One tyrosine lies on a strand of our target, where its ring and hydroxyl offer a binder both a surface to lean on and a hydrogen bond. The target is a Methanosarcina protein with a chagasin domain, of proteinase inhibitor family I42.

Here is the target sequence: MQELEVLPPINAAVGEIFEISIPSNPSSTGYNCLLSEMPSCVYFVESTYVPDEPTIPGKGGTSNFKFVAVESGNGPIIFHSVKFSQPLDILEPTPMQQRFVIVE

And here is the starting binder, of 81 residues: NQLEEFLAILREDFGEIVEEYEESKKKNEELLEELFSSKDDEESSKIRKELRQFSKYHRELNNKYIIYQMFIQFLEQQLQQ

Computed backbone of the complex, before any changes:
Amino acid sequence: MQELEVLPPINAAVGEIFEISIPSNPSSTGYNCLLSEMPSCVYFVESTYVPDEPTIPGKGGTSNFKFVAVESGNGPIIFHSVKFSQPLDILEPTPMQQRFVIVE
Amino acid sequence: NQLEEFLAILREDFGEIVEEYEESKKKNEELLEELFSSKDDEESSKIRKELRQFSKYHRELNNKYIIYQMFIQFLEQQLQQ
Repeated sequence: MQELEVLPPINAAVGEIFEISIPSNPSSTGYNCLLSEMPSCVYFVESTYVPDEPTIPGKGGTSNFKFVAVESGNGPIIFHSVKFSQPLDILEPTPMQQRFVIVE
Repeated sequence: NQLEEFLAILREDFGEIVEEYEESKKKNEELLEELFSSKDDEESSKIRKELRQFSKYHRELNNKYIIYQMFIQFLEQQLQQ
């Protein structure tokens, strides 16, 4: 279980692309990361998963979330961890990471 | 069996979600290109407003894609055991 950690803000200029990378091992842990909130000054582009090398069953990777700054502003980008359980349900989402962004 | 039939339905639904997500990414790219190509403040403001409205949809669709993928993988593991 990863504790919520306070990280320094991301500083971006309008038009700048930036990424937030989160260690992830959904195939082994059953947990994955969802983007829950973001300020209006940024726009979410896409998420991708990059497995760690060497690629072997059960080895984790990194979930990458790509954003672009679209206007000046600031606010938090918030991620939650989710997992499926038995019986079929999503375990209660828990805060996983929060990253404050400042766009000038 | 019933689990296999359910999984087949989920896979079909996931295929539709994948198509919707790919279309959403295309629209996202188009809006961003329009925004950063615009030299008119009024046009840029209109595009930003459109992006803000679309942004929630795109994020929620990305989350839906991830959730379906997780669920299908979970059920596939149950069948392989």

That tyrosine is the target's Tyr43, and both binder helices touch it. The first helix also covers the target's Val68 and Val70, while the second runs past Phe44 and Leu34 toward Phe84.

All the structures and binding effects we discuss come from computation rather than measurement. Each variant makes replacements in the binder and is compared with the parent sequence, meaning the best design so far.

## Positions 51, 63 and 71

We begin with p.Leu51Val + p.Asn63Tyr + p.Phe71Val, predicted to be unfavorable for binding. All three sit on the second helix. Val51 still meets target Tyr43. Tyr63 keeps target Leu34 but loses asparagine's hydrogen bond to the Leu35 backbone, and Val71 only grazes target Phe84, where phenylalanine covered Phe84 and Leu88. Either loss might matter, and we keep the parent sequence.

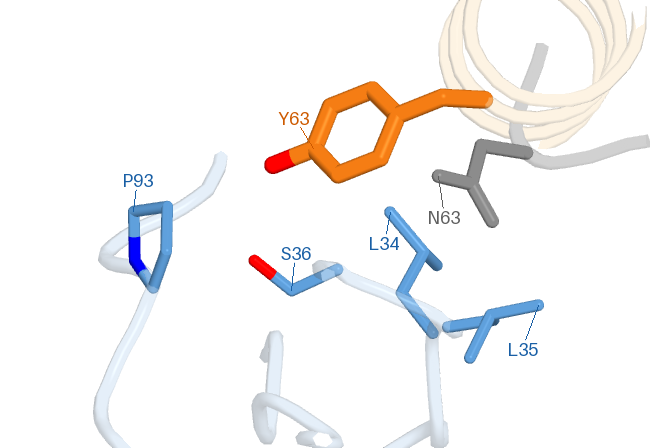
Here is p.Asn63Tyr near target Leu34, Leu35 and Ser36, with the old side chain gray, the new one orange and target residues blue. Dashes in these pictures mark polar contacts in a single prediction; the discussion ignores those that don't recur across predictions.

## Positions 35, 70 and 74

For p.Leu35Tyr + p.Met70Ile + p.Phe74Tyr, the predicted outcome is a gain of affinity. On the first helix, Tyr35 keeps leucine's contact with target Val70 and adds a hydrogen bond to its backbone, something a leucine side chain cannot do. On the second, position 70 moves from target Asn32, Val82 and Phe84 to Pro26, and position 74 from Gln86 to Ser27 and Phe84. We cannot divide the credit, and all three are carried forward.

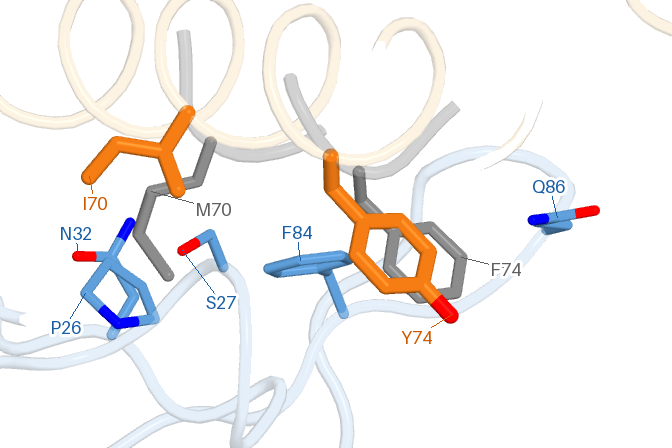
We see p.Met70Ile + p.Phe74Tyr near target Pro26, Ser27 and Phe84, with the old binder laid onto the new pose.

## Positions 35 and 75

The p.Tyr35Asp + p.Leu75Tyr variant is expected to lose much of its affinity. No reliable complex emerges, so we can reason only from the old contacts. Leu75 merely brushed target Gln86, whereas Tyr35 both covered target Val70 and bonded to its backbone. A short, charged aspartate seems poorly suited to that job.

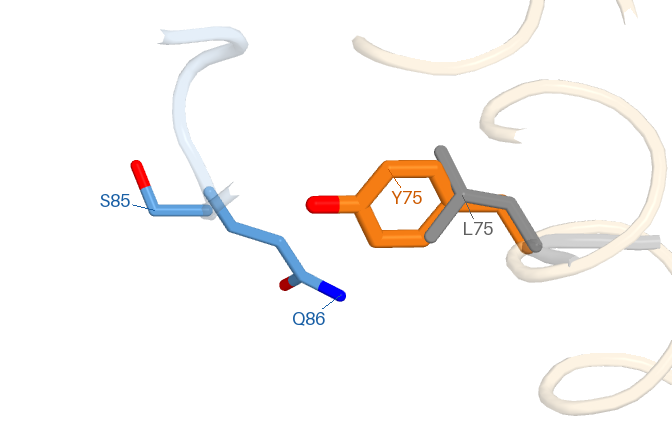
This is p.Leu75Tyr near target Ser85 and Gln86, with the variant laid onto the earlier design's pose.

## Positions 6, 71 and 78

The p.Phe6Arg + p.Phe71His + p.Gln78Leu variant probably binds more strongly, according to the prediction. Position 6 gives up a glancing touch on target Pro87, and His71 keeps target Phe84 while releasing Leu88. Gln78 had no stable partner in the parent sequence, but Leu78 rests against target Pro57. That nonpolar pairing is a plausible source of the gain, though it is not isolated. This becomes our parent sequence.

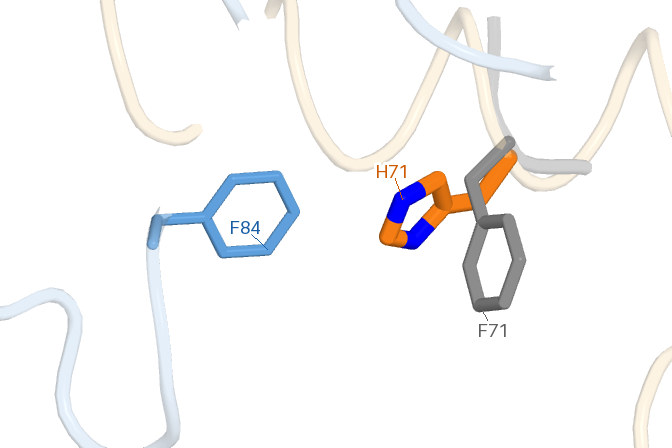
Here p.Phe71His appears beside target Phe84, with the old binder laid onto the new pose.

## Positions 54 and 55

With p.Phe54Met + p.Ser55Asn, we get essentially no predicted effect on binding. Position 54 loses its faint touch on target Tyr43. Asn55 keeps serine's contact with that tyrosine, reaches target Phe44 and hydrogen-bonds to its backbone. So an added bond need not bring a net gain, and the parent sequence stays.

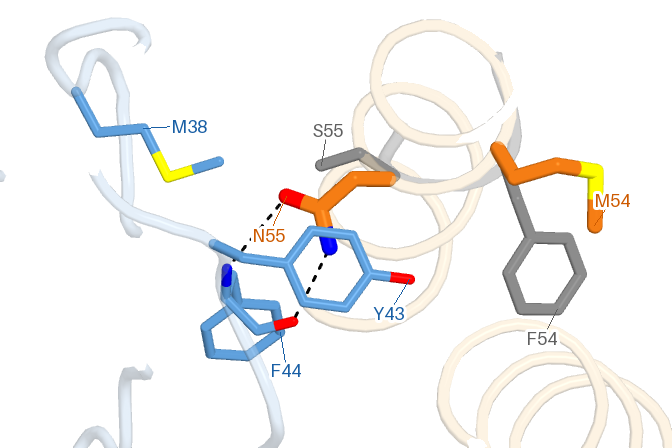
We see p.Phe54Met + p.Ser55Asn beside target Met38, Tyr43 and Phe44.

## Positions 36 and 59

For p.Phe36Glu + p.Arg59Leu, the predicted outcome is a large loss of affinity. Phe36, on the first helix, lay across target Gly15, Val68 and Val70, and glutamate makes no lasting contact. Leu59 still meets target Leu35 and Phe44, as arginine did. The likelier cause is therefore the exchange of a ring for a charge at a nonpolar patch.

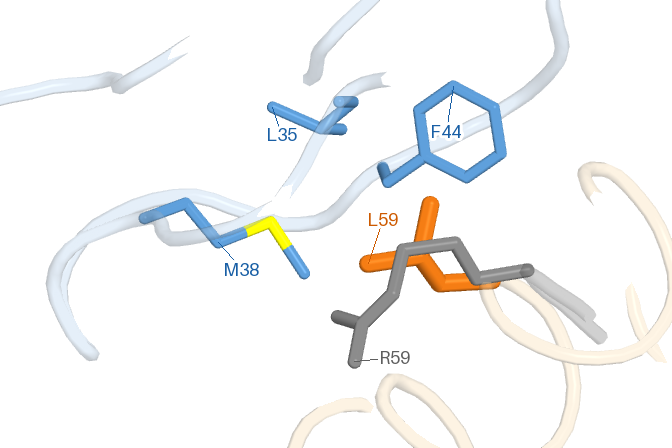
This is p.Arg59Leu beside target Leu35, Met38 and Phe44.

## Positions 63 and 66

The p.Asn63Gln + p.Ile66Val variant is predicted to gain affinity. Gln63 stays on target Leu34, while the smaller Val66 only skims target Ser47, Thr48 and Tyr49, where isoleucine pressed against the first two. Elsewhere, binder Asn28 gains a hydrogen bond to the target's Val45 backbone, and binder Arg59 reaches target Met38. The local contacts do not explain the gain, though the helices may settle better. We carry both replacements forward.

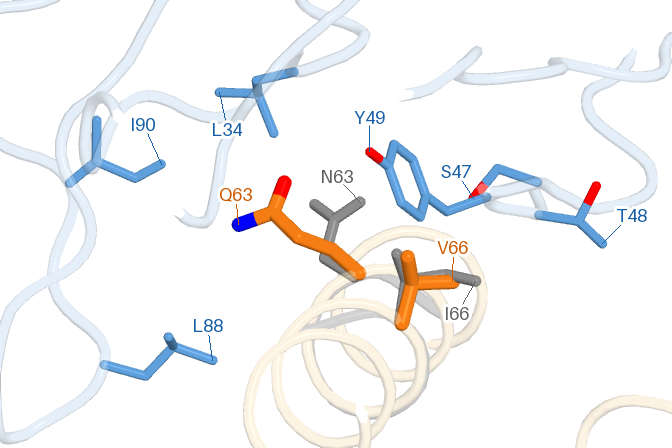
Here is p.Asn63Gln + p.Ile66Val near target Leu34, Ser47, Thr48 and Tyr49.

## Positions 20, 28 and 54

The p.Glu20Lys + p.Asn28Gln + p.Phe54His variant probably binds less strongly, as modelled. Position 20 stays off the target, and position 54 still just grazes target Tyr43. Gln28, on the first helix, bonds to the backbone of target Phe44 as well as Val45, but loses asparagine's hydrogen bond to Tyr43. The shorter amide may fit better, although binder Arg59 also leaves target Met38.

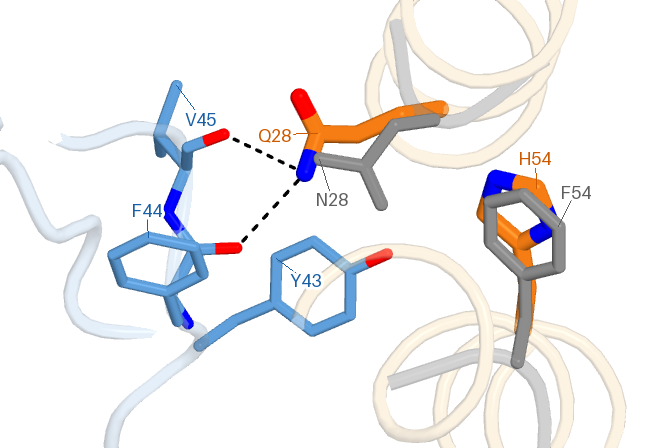
We see p.Asn28Gln + p.Phe54His beside target Tyr43, Phe44 and Val45.

## Positions 36, 55 and 74

Next, p.Phe36Leu + p.Ser55Trp + p.Tyr74Gln is predicted to be strongly unfavorable. Leu36 retains only target Val70 from the patch phenylalanine covered. Trp55 spreads beyond target Tyr43 to Glu37, Met38 and Phe44, while Gln74 trades target Ser27 and Pro57 for Phe84. Binder Tyr35 also loses its bond to the target backbone. Whatever tryptophan adds, it apparently cannot offset these losses.

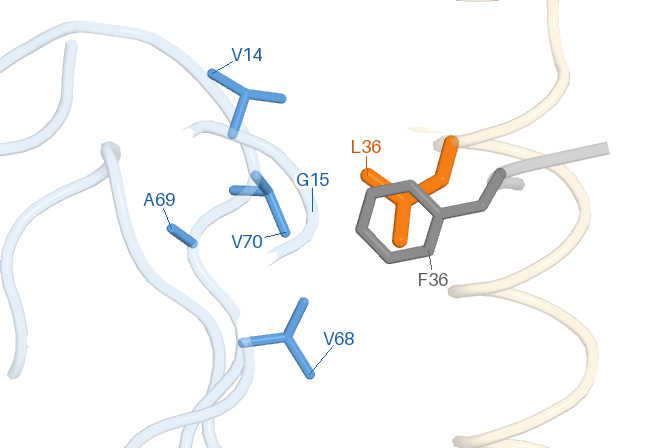
This is p.Phe36Leu facing target Gly15, Val68 and Val70.

## Positions 6 and 67

For p.Arg6Ser + p.Ile67Phe, the predicted outcome is about the same affinity. Neither residue at position 6 engages the target. Phe67 keeps isoleucine's contacts with target Asn32 and Phe84 and adds Val82 and Leu88, while binder Arg59 slips off target Met38. There seems to be room for a ring, but no clear reward, so we keep the parent sequence.

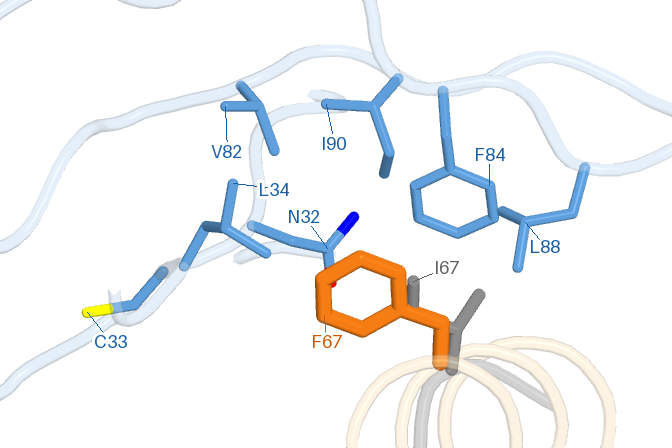
Here p.Ile67Phe sits among target Asn32, Val82, Phe84 and Leu88.

## Positions 59 and 66

The p.Arg59Phe + p.Val66Tyr variant is expected to lose a great deal of affinity. Phe59 touches target Leu35, Met38 and Phe44, just as arginine did. Tyr66 goes beyond valine's light touch, meeting target Leu34 and Tyr49 and bonding to target Ser63. But binder Asn28, Asn62 and Gln63 each lose a contact, which suggests that the rings disturb how the helices sit.

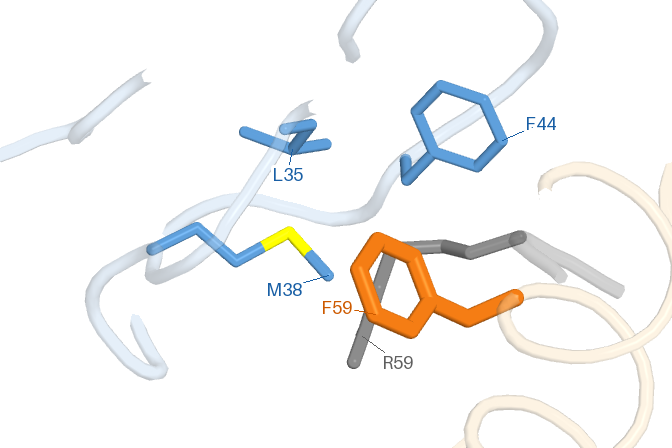
We see p.Arg59Phe against target Leu35, Met38 and Phe44.

## Positions 36, 59 and 66

The p.Phe36Lys + p.Arg59Trp + p.Val66Trp variant probably binds far less strongly, says the prediction. Its placement is too uncertain to read contacts from. Lysine puts a charge where Phe36 covered the target's valines, and tryptophans add bulk facing target Leu35 and Tyr49. Any of these could be responsible.

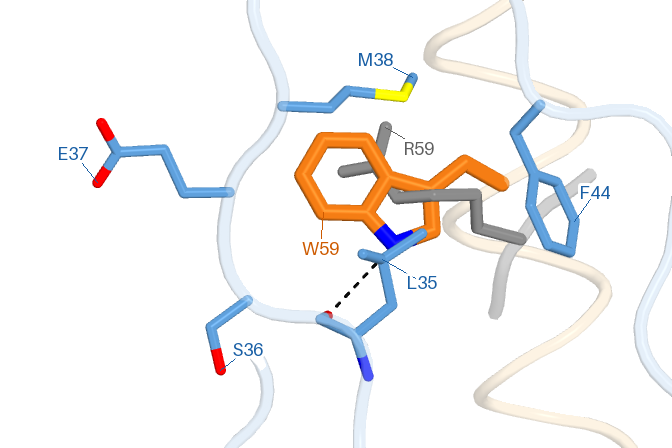
This is p.Arg59Trp near target Leu35, Met38 and Phe44.

## Positions 64 and 71

For p.Lys64Leu + p.His71Arg, the computed effect on binding is negligible. Leu64 only brushes target Leu88, which lysine lay against. His71 has no persistent contact in the present parent sequence, and arginine just reaches that same Leu88. This edge of the interface appears tolerant, and we adopt neither replacement.

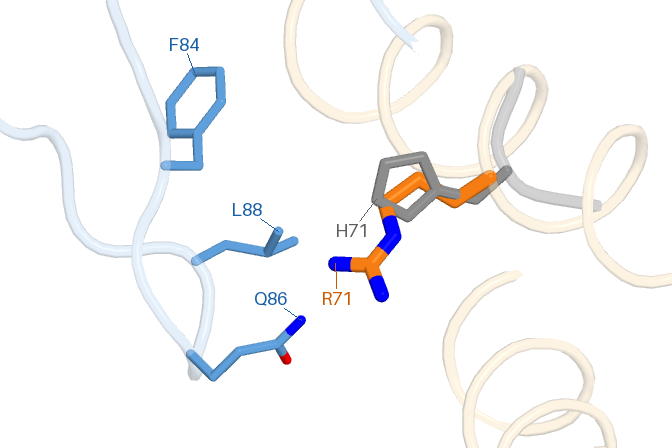
Here is p.His71Arg near target Phe84, Gln86 and Leu88.

## Positions 25 and 36

For p.Lys25Tyr + p.Phe36Leu, the predicted outcome is a steep fall in affinity. Tyr25, on the first helix, touches target Glu46 but cannot form lysine's salt bridge. Leu36 again holds target Val70 and lets go of Gly15 and Val68. Both losses could contribute, and the second suggests that being nonpolar is not enough at position 36.

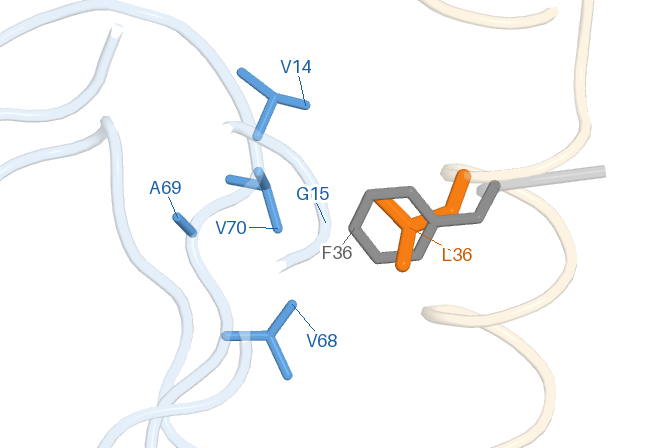
We see p.Phe36Leu beside target Gly15, Val68 and Val70.

## Positions 35, 55 and 77

The p.Tyr35Asp + p.Ser55Met + p.Gln77His variant is predicted to lose affinity heavily, and no trustworthy arrangement is found. In the parent sequence, these positions meet target Val70, Tyr43 and Pro57, respectively. Both variants carrying Asp35 leave the complex uncertain, which casts suspicion on that replacement without isolating it.

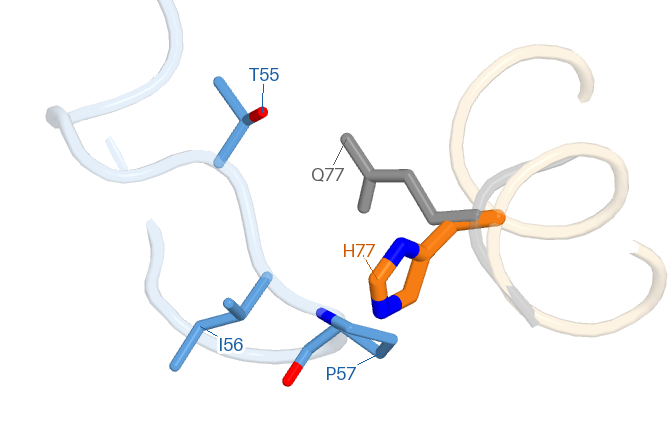
This is p.Gln77His near target Thr55, Ile56 and Pro57, with the variant laid onto the earlier design's pose.

## Positions 32, 51 and 55

The p.Leu32Tyr + p.Leu51Lys + p.Ser55Asp variant probably binds much less strongly, as computed. All three original residues touch target Tyr43. Tyr32 now keeps only target Val68, and Asp55 leaves the tyrosine to graze target Met38 and Phe44. Lys51 stays in contact but brings a charge beside the ring. We can infer that this snug cluster has been disrupted.

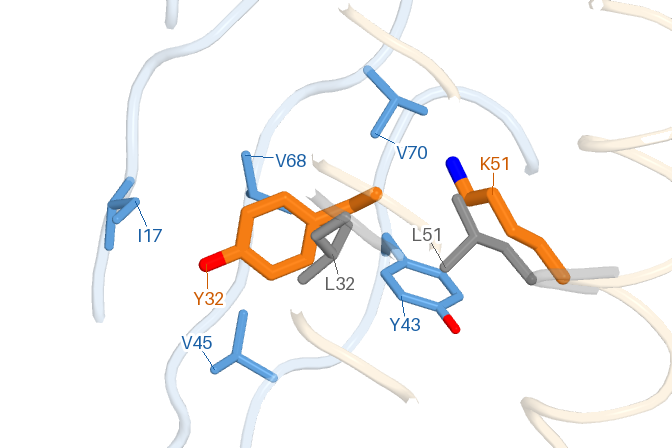
Here is p.Leu32Tyr + p.Leu51Lys around target Tyr43, Val45 and Val68.

## What the target asks for

Our best design combines p.Phe6Arg + p.Leu35Tyr + p.Asn63Gln + p.Ile66Val + p.Met70Ile + p.Phe71His + p.Phe74Tyr + p.Gln78Leu. It is predicted to bind far better than the starting binder, and its interface is modelled with confidence.

Its sequence is: NQLEERLAILREDFGEIVEEYEESKKKNEELLEEYFSSKDDEESSKIRKELRQFSKYHRELNQKYVIYQIHIQYLEQLLQQ

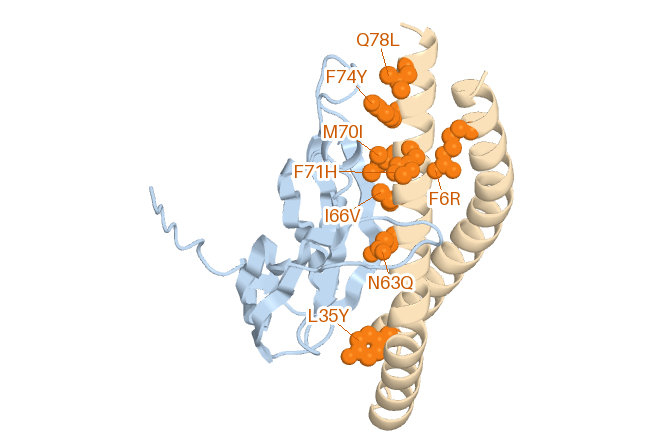
The whole final complex shows the target in pale blue and the binder in pale orange, with side chains that differ from the start as orange spheres.

Replacements always came in groups, so our lessons about single positions are inferences. On the binder's first helix, the predictions favor Phe36 over the target's Gly15, Val68 and Val70 patch, with Tyr35 bonding to the Val70 backbone. They also favor a positive charge at binder position 25, opposite target Glu46. Around target Tyr43, they favor the binder's short amide Asn28, nonpolar Leu32 and Leu51, and a small, uncharged polar residue at 55.

Along the second helix, the favored design keeps Arg48 paired with target Glu71, His58 and Asn62 bonded to the target's strand, and Arg59 lying across target Leu35, Met38 and Phe44. The binder continues with a modestly sized Gln63 and Val66, then Ile70, Tyr74 and Leu78 against the target's Pro26, Ser27 and Pro57. Binder positions 6, 64, 67 and 71 look more forgiving.

The predictions argue against aspartate at binder position 35, a charged or smaller side chain at 36, charges crowding target Tyr43, and bulky rings at 59 and 66. They favor keeping the binder's hold on the target's tyrosine and valine patch over adding contacts at its expense.